The target is a putative redox protein, a regulator of disulfide bond formation, from Desulfomonile tiedjei.

Target sequence: MDKAGLTALKPKRVIDARWTPCPGPLLEAKDGIGHLKEGDVLEIRSHDPGAPGDISAWARKTGHEFLGFITSQGCDRIFIRKKNHL

Starting minibinder sequence: SEEEENKIRMLRLSFLYAKRMLKVNPIVLREFKRALRKNGLSFKDFEEALKIVEESESDEEFRRKGRRTLRKMRRIKDIWRRVMRRRILDNV

The predicted pose of the binder on its target:
């Protein structure tokens, strides 16, 4: 998904994990996605440069959809879509 | 820059967070020590870096005191990240 598509998303839940050190952003994604329904979008905000990769790998393993992330001024906005396939 | 300041703060917080988790989880401690050794480092390297973090009263002081060891600290943080990532992914 391109930046325009990501910007247009309407997240059901936004988690501010900017000052949560590793592995915090991944744990917040795991906890947050459990509260969502299929098709809902979760946004995680992080200053940890490893978080997009960690969350991408986790989403792939659990069958959720990694939509992408937007980086602005060292802050990543990371987007996942809930999937109930697993 | 603001981005660099955020990275320094996150690096400091990462070491403090790792310290807390390592105190309460002997499995993580053992795995972290093993991962450090595989990368040519030791738990002593982590303890030395942590000491700099704990002795620093500000992000600026930490950057200054840790200037020559920042690359090693980032390597240690990356190793910690991989250990924790693997454990979380294996338990999904």

Nothing here was measured experimentally; all structures and binding effects are computational predictions.

## Trial 1: E2D and L13T

Both substitutions lay in the binder's first helix, where E2 had no lasting target contact and L13 rested against target P21. Applied to the starting design, they yielded a binder predicted to be looser.

No reliable bound arrangement emerged. Threonine is shorter, more polar and less suited to helices than leucine, so it may have covered the proline poorly, although its effect was not isolated. The starting design remained the current lead.

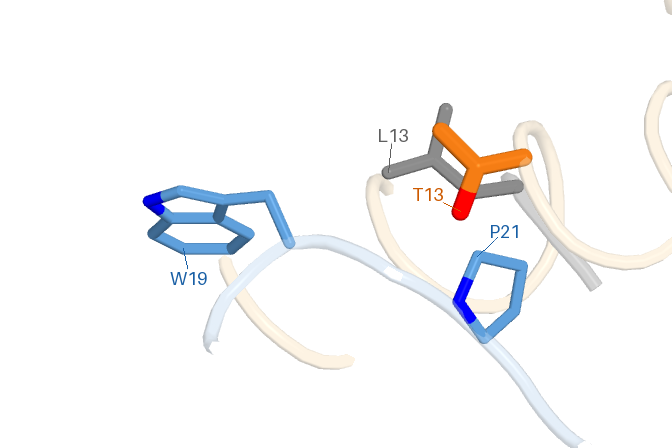
L13T is shown near target W19 and P21, with the old side chain gray, the new one orange and target residues blue. Dashes in these pictures mark polar contacts in a single prediction; the text goes by what most predictions agree on, which may be fewer bonds.

## Trial 2: L89F and V92Q

Binder L89, in the fifth helix, touched target A57, W58 and K61 and made a backbone hydrogen bond to K61. The binder's terminal V92 met target K61 and T62. The prediction for L89F with V92Q: a better binder, which became the current lead.

F89 lost the hydrogen bond but kept those neighbors and reached target L26, while Q92 only grazed target K30, W58 and T62. The larger ring plausibly filled this mostly nonpolar patch better, though either substitution could have contributed.

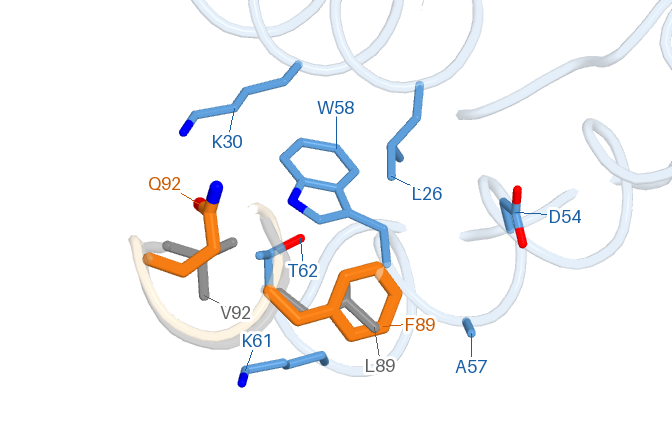
L89F and V92Q are shown with target L26, K30, D54, A57, W58, K61 and T62.

## Trial 3: Y17L and D90E

Binder Y17, in the first helix, lay across target loop residues P21, C22 and P23, while binder D90 had no stable partner in the current lead. Together, Y17L and D90E were roughly neutral for predicted affinity and were not kept.

L17 retained only target P21, but binder M21 picked up target P23, perhaps offsetting the smaller side chain.

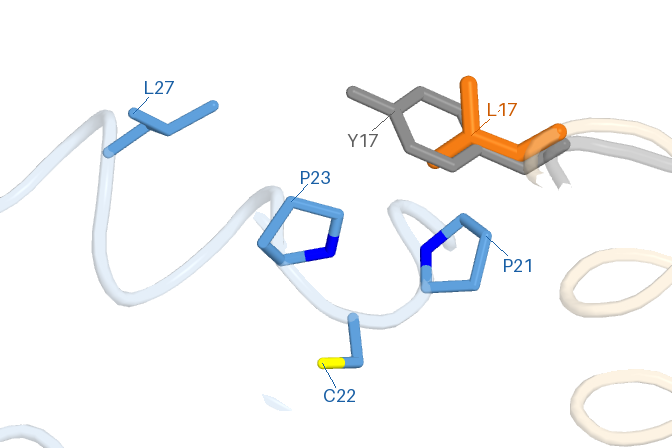
Y17L is shown with target P21, C22, P23 and L27.

## Trial 4: L13M and R85K

Binder L13 touched target W19 and P21, and R85, in the binder's fifth helix, formed a salt bridge with target D54. With L13M and R85K made, binding was expected to be far poorer, and both were discarded.

The complex could not be modelled with confidence. Lysine preserves charge but lacks arginine's reach and hydrogen-bonding geometry, which may have mattered; the flexible methionine could also have been responsible.

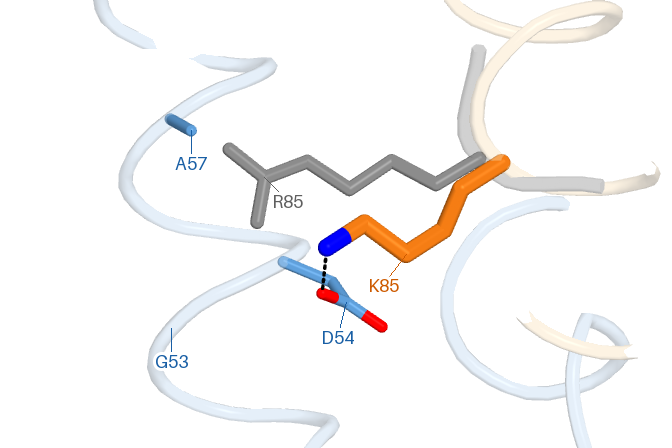
R85K is shown with target G53, D54 and A57.

## Trial 5: S14N

S14, in the binder's first helix, only brushed target P21 and C22. S14N yielded a binder predicted to be tighter and was carried forward.

N14 settled against both residues and hydrogen-bonded to the backbone of target C22. Asparagine's longer side chain probably reached a backbone group that serine could not, outweighing a few contacts lost elsewhere along the helix.

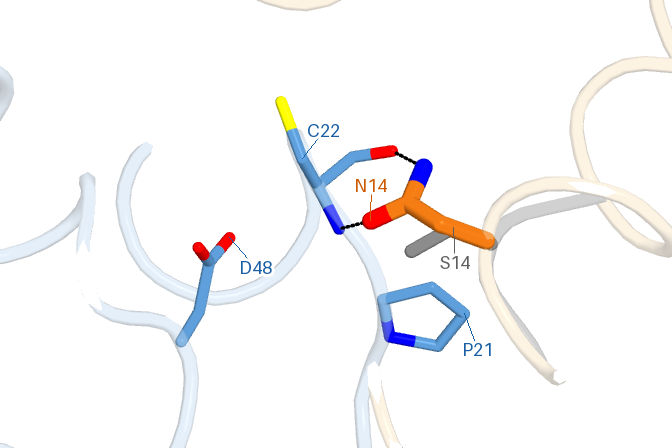
S14N is shown with target P21, C22 and D48.

## Trial 6: N91F

N91, at the end of the binder's fifth helix, made glancing contact with target K30. The computed result for N91F: a worse binder, so asparagine stayed.

F91 found no lasting partner, and binder W80 lost its hydrogen bond to the target C22 backbone. The ring apparently added nonpolar surface with nothing to bury it against.

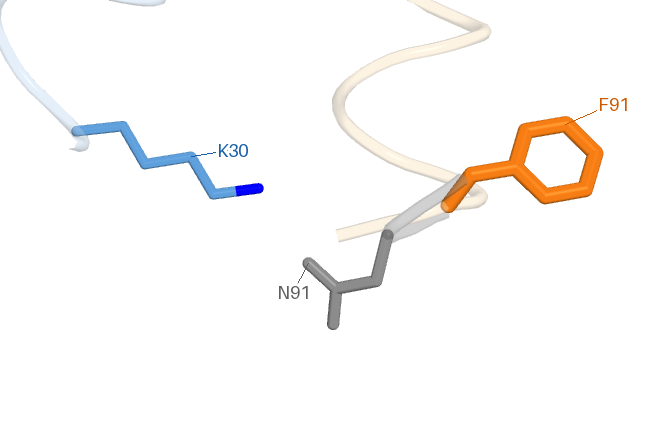
N91F is shown with target K30.

## Trial 7: R85Q

Binder R85 lay against target D54, pairing with its negative charge. The R85Q substitution reduced predicted affinity and was dropped.

Q85 still hydrogen-bonded to D54, but a neutral amide cannot form a salt bridge. This suggests that a hydrogen bond alone did not replace arginine's charged interaction.

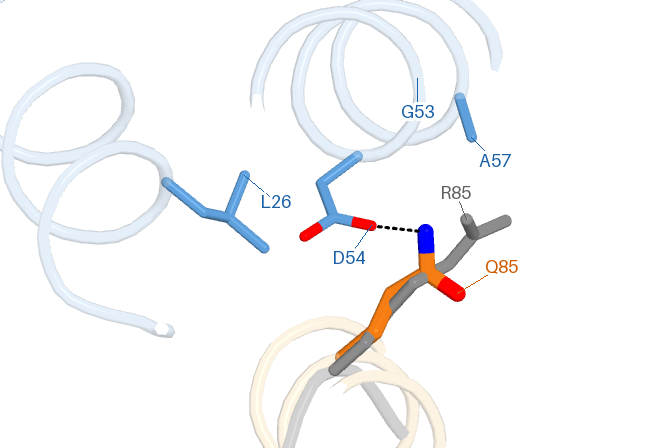
R85Q is shown with target L26, G53, D54 and A57.

## Trial 8: F89Y

Binder F89 sat among target L26, A57, W58 and K61. With F89Y, which adds only a hydroxyl, binding was predicted to be far poorer, and phenylalanine was retained.

Y89 kept those neighbors and gained a hydrogen bond to the target D54 backbone, while binder K77 lost its salt bridge to target D48. Accommodating the hydroxyl may have stripped it of water or shifted the binder, costing more than the new bond returned.

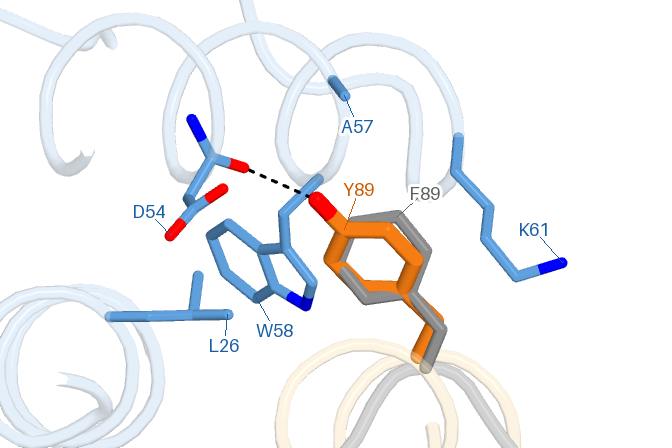
F89Y is shown with target L26, D54, A57, W58 and K61.

## Trial 9: K7R

K7, in the binder's first helix, had no persistent contact with the target. K7R yielded a tighter binder in the predictions and joined the current lead.

R7 leaned against target P49. Since the charge was unchanged, the likely advantage was arginine's longer reach and flat end group, which can lie against a proline ring.

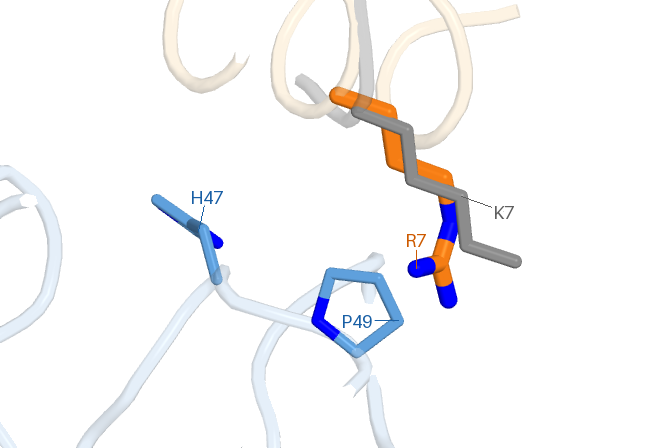
K7R is shown with target H47 and P49.

## Trial 10: R81F and M84I

In the binder's fifth helix, R81 touched target C22 and formed a salt bridge with target D54, while M84 covered target P23. The prediction for R81F with M84I: a much worse binder, which was set aside.

No dependable binding geometry was found. Phenylalanine cannot pair with aspartate's charge, and branched isoleucine may fit less easily than methionine, but their effects could not be separated.

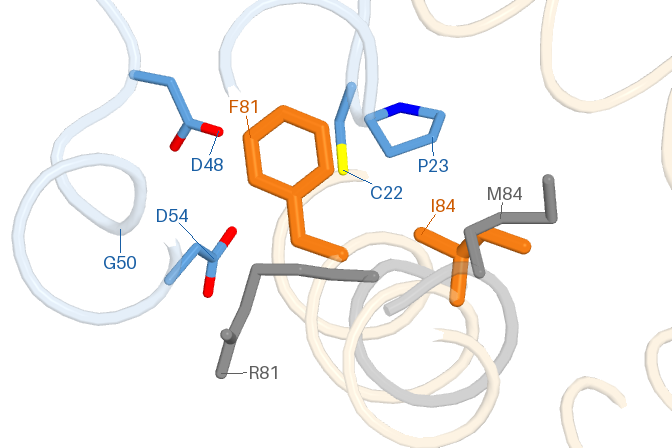
R81F and M84I are shown with target C22, P23, D48, G50 and D54.

## Trial 11: L13Y and Y17P

Binder L13 lightly contacted target W19 and P21, and binder Y17 rested on target P21 and P23. Together, L13Y and Y17P sharply reduced predicted affinity and were rejected.

Y13 met target W19 and P17 met target P21, but binder W80 lost both its packing and its hydrogen bond with target C22. Proline lacks the backbone hydrogen a helix needs, so distortion is a reasonable explanation, though the bulkier Y13 may have contributed.

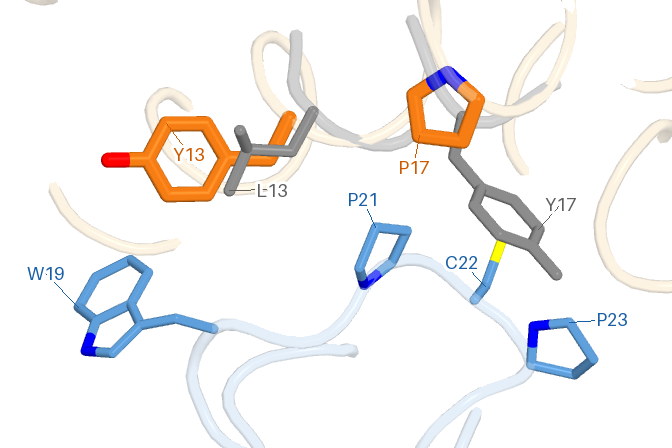
Y17P and L13Y are shown with target W19, P21, C22 and P23.

## Trial 12: E3M and A18I

In the binder's first helix, E3 touched target G74 and A18 had no regular target partner. With E3M and A18I made, binding was expected to be better, and this design became the current lead.

M3 reached target strand residue T71 as well as G74, and binder N6 gained a hydrogen bond to the G74 backbone. Uncharged methionine may suit this surface better than glutamate. I18 still made no lasting contact, but an indirect contribution cannot be excluded.

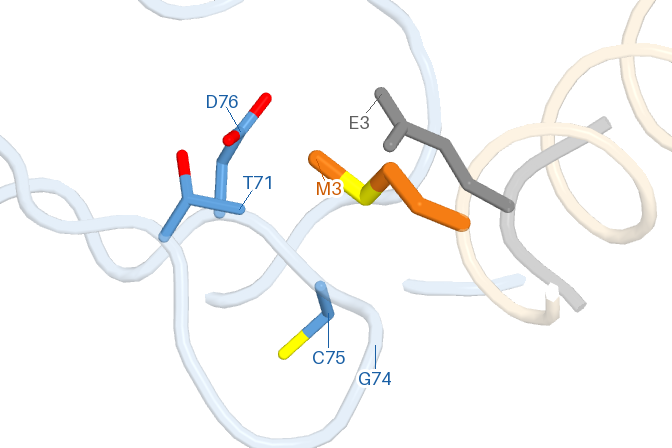
E3M is shown with target T71, G74, C75 and D76.

## Trial 13: Y17F and R86K

Binder Y17 now touched only target P21, and R86, in the binder's fifth helix, did not consistently engage the target. Y17F with R86K yielded a binder computed to be about equivalent to the current lead, which stayed in place.

F17 kept the proline contact and K86 gained no partner, so these conservative changes apparently left the interface intact.

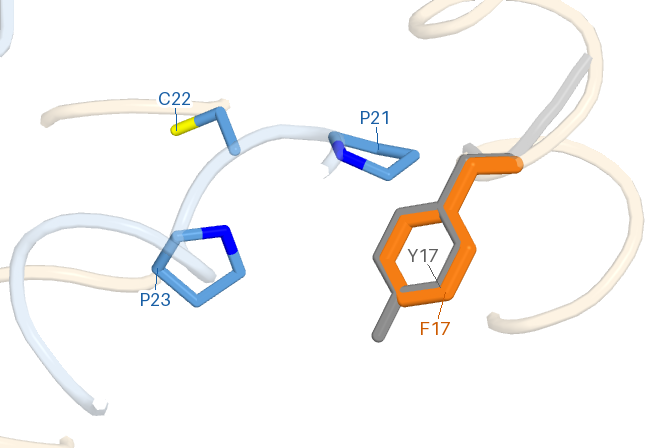
Y17F is shown with target P21, C22 and P23.

## Trial 14: Y17F

This trial changed only binder Y17, which lay against target P21. The prediction for Y17F alone: essentially no change in binding, so tyrosine remained.

F17 again met P21, suggesting that the ring supplied the contact and the hydroxyl added little.

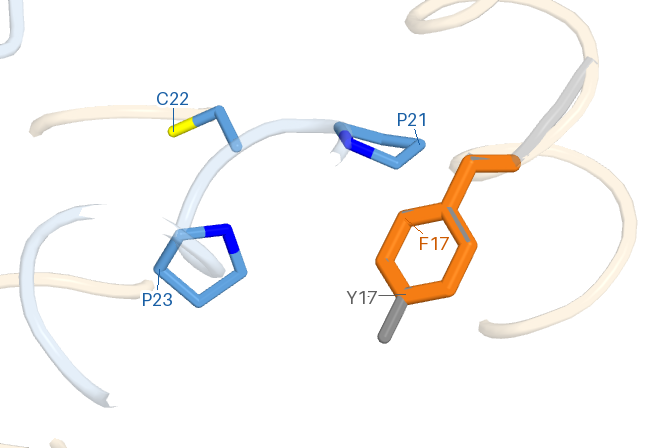
Y17F is shown beside target P21, C22 and P23.

## Trial 15: L22T and R87I

Neither L22, in the binder's first helix, nor R87, in its fifth, had a stable target contact. L22T and R87I together were about neutral for predicted affinity and were not adopted.

Neither new residue engaged the target, which probably explains the tolerance, despite small contact shifts elsewhere.

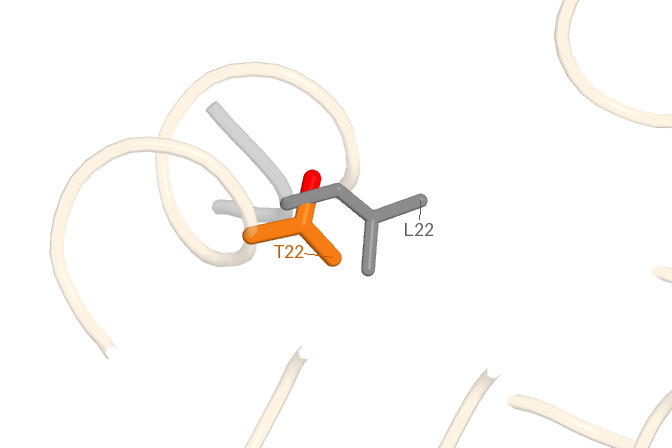
L22T is shown with no target residue close enough to draw.

## Trial 16: R81L and R85A

Binder R81 and R85 both formed salt bridges with target D54, and R81 also touched target C22 and G50. With R81L and R85A made, binding was expected to be far poorer, so both arginines stayed.

The binder could not be placed reliably. Neither replacement can balance the aspartate's charge, so the pair probably removed a central anchor.

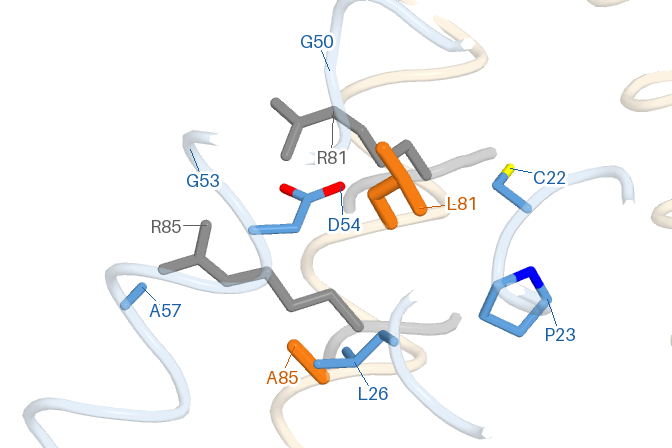
R81L and R85A are shown with target C22, P23, L26, G50, G53, D54 and A57.

## Trial 17: E2D and M3L

Binder E2 had no lasting partner, while binder M3 lay against target T71 and G74. E2D with M3L yielded a binder predicted to roughly match the current lead, without replacing it.

D2 skimmed target G74, and L3 kept G74 but lost T71. Binder M10 gained contact with target T20, possibly compensating.

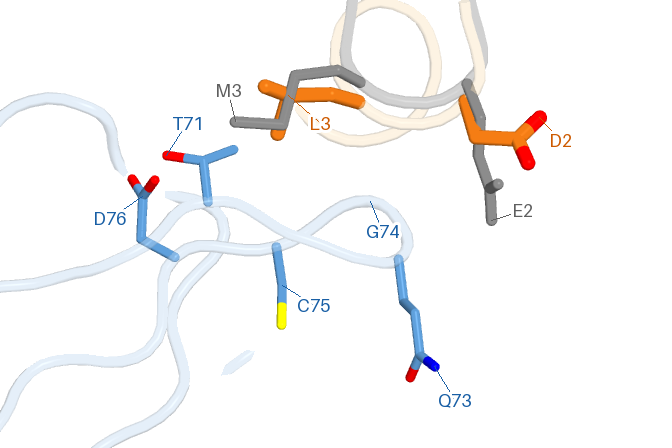
M3L and E2D are shown with target T71, Q73, G74, C75 and D76.

## Trial 18: R81I

Binder R81 spanned target C22, G50 and D54, forming a salt bridge with the aspartate. The R81I substitution greatly reduced predicted affinity and was not kept.

No convincing complex emerged, even with binder R85 present. Short, nonpolar isoleucine presumably replaced neither the reach nor the charge of R81.

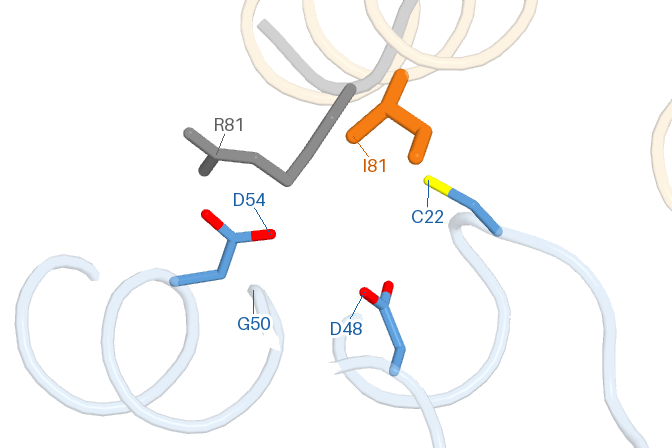
R81I is shown with target C22, D48, G50 and D54.

## The resulting design

The best design came from trial 12 and carried E3M, K7R, S14N, A18I, L89F and V92Q. It was predicted to bind far better than the start, with a confidently modelled interface.

Final sequence: SEMEENRIRMLRLNFLYIKRMLKVNPIVLREFKRALRKNGLSFKDFEEALKIVEESESDEEFRRKGRRTLRKMRRIKDIWRRVMRRRIFDNQ

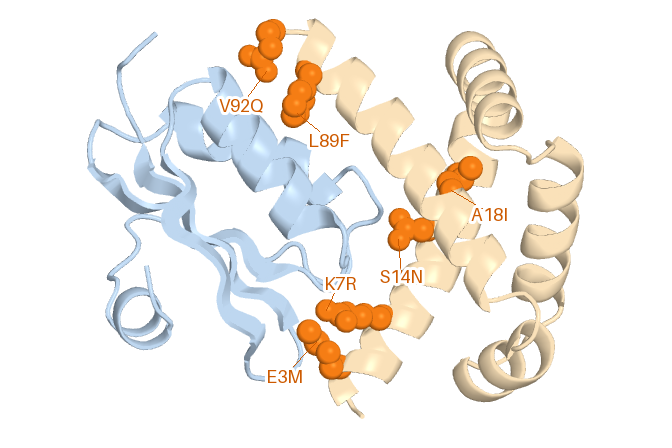
The whole final complex is shown with the target pale blue, the binder pale orange and side chains that differ from the start as orange spheres.

## What this target wants from a binder

On the binder's fifth helix, the predictions favor arginines at 81 and 85, both paired with target D54, and phenylalanine at 89 against target A57, W58 and K61. Supporting contacts, not tested individually, join binder K77 to target D48, W80 to target C22, M84 to target P23, and I88 to target P23, L26 and L27.

On the binder's first helix, they favor asparagine at 14 for the target C22 backbone, arginine at 7 for target P49, and probably methionine or leucine at 3 near target G74. Binder N6, R9 and M10 cover target W19, while position 17 accepts tyrosine, phenylalanine and apparently leucine against target P21.

The predictions argue against neutral replacements at binder 81 or 85, tyrosine at 89 and phenylalanine at 91. Lysine at 85, isoleucine at 84, proline at 17 and replacements of L13 also warrant caution, although each was tried only alongside another substitution.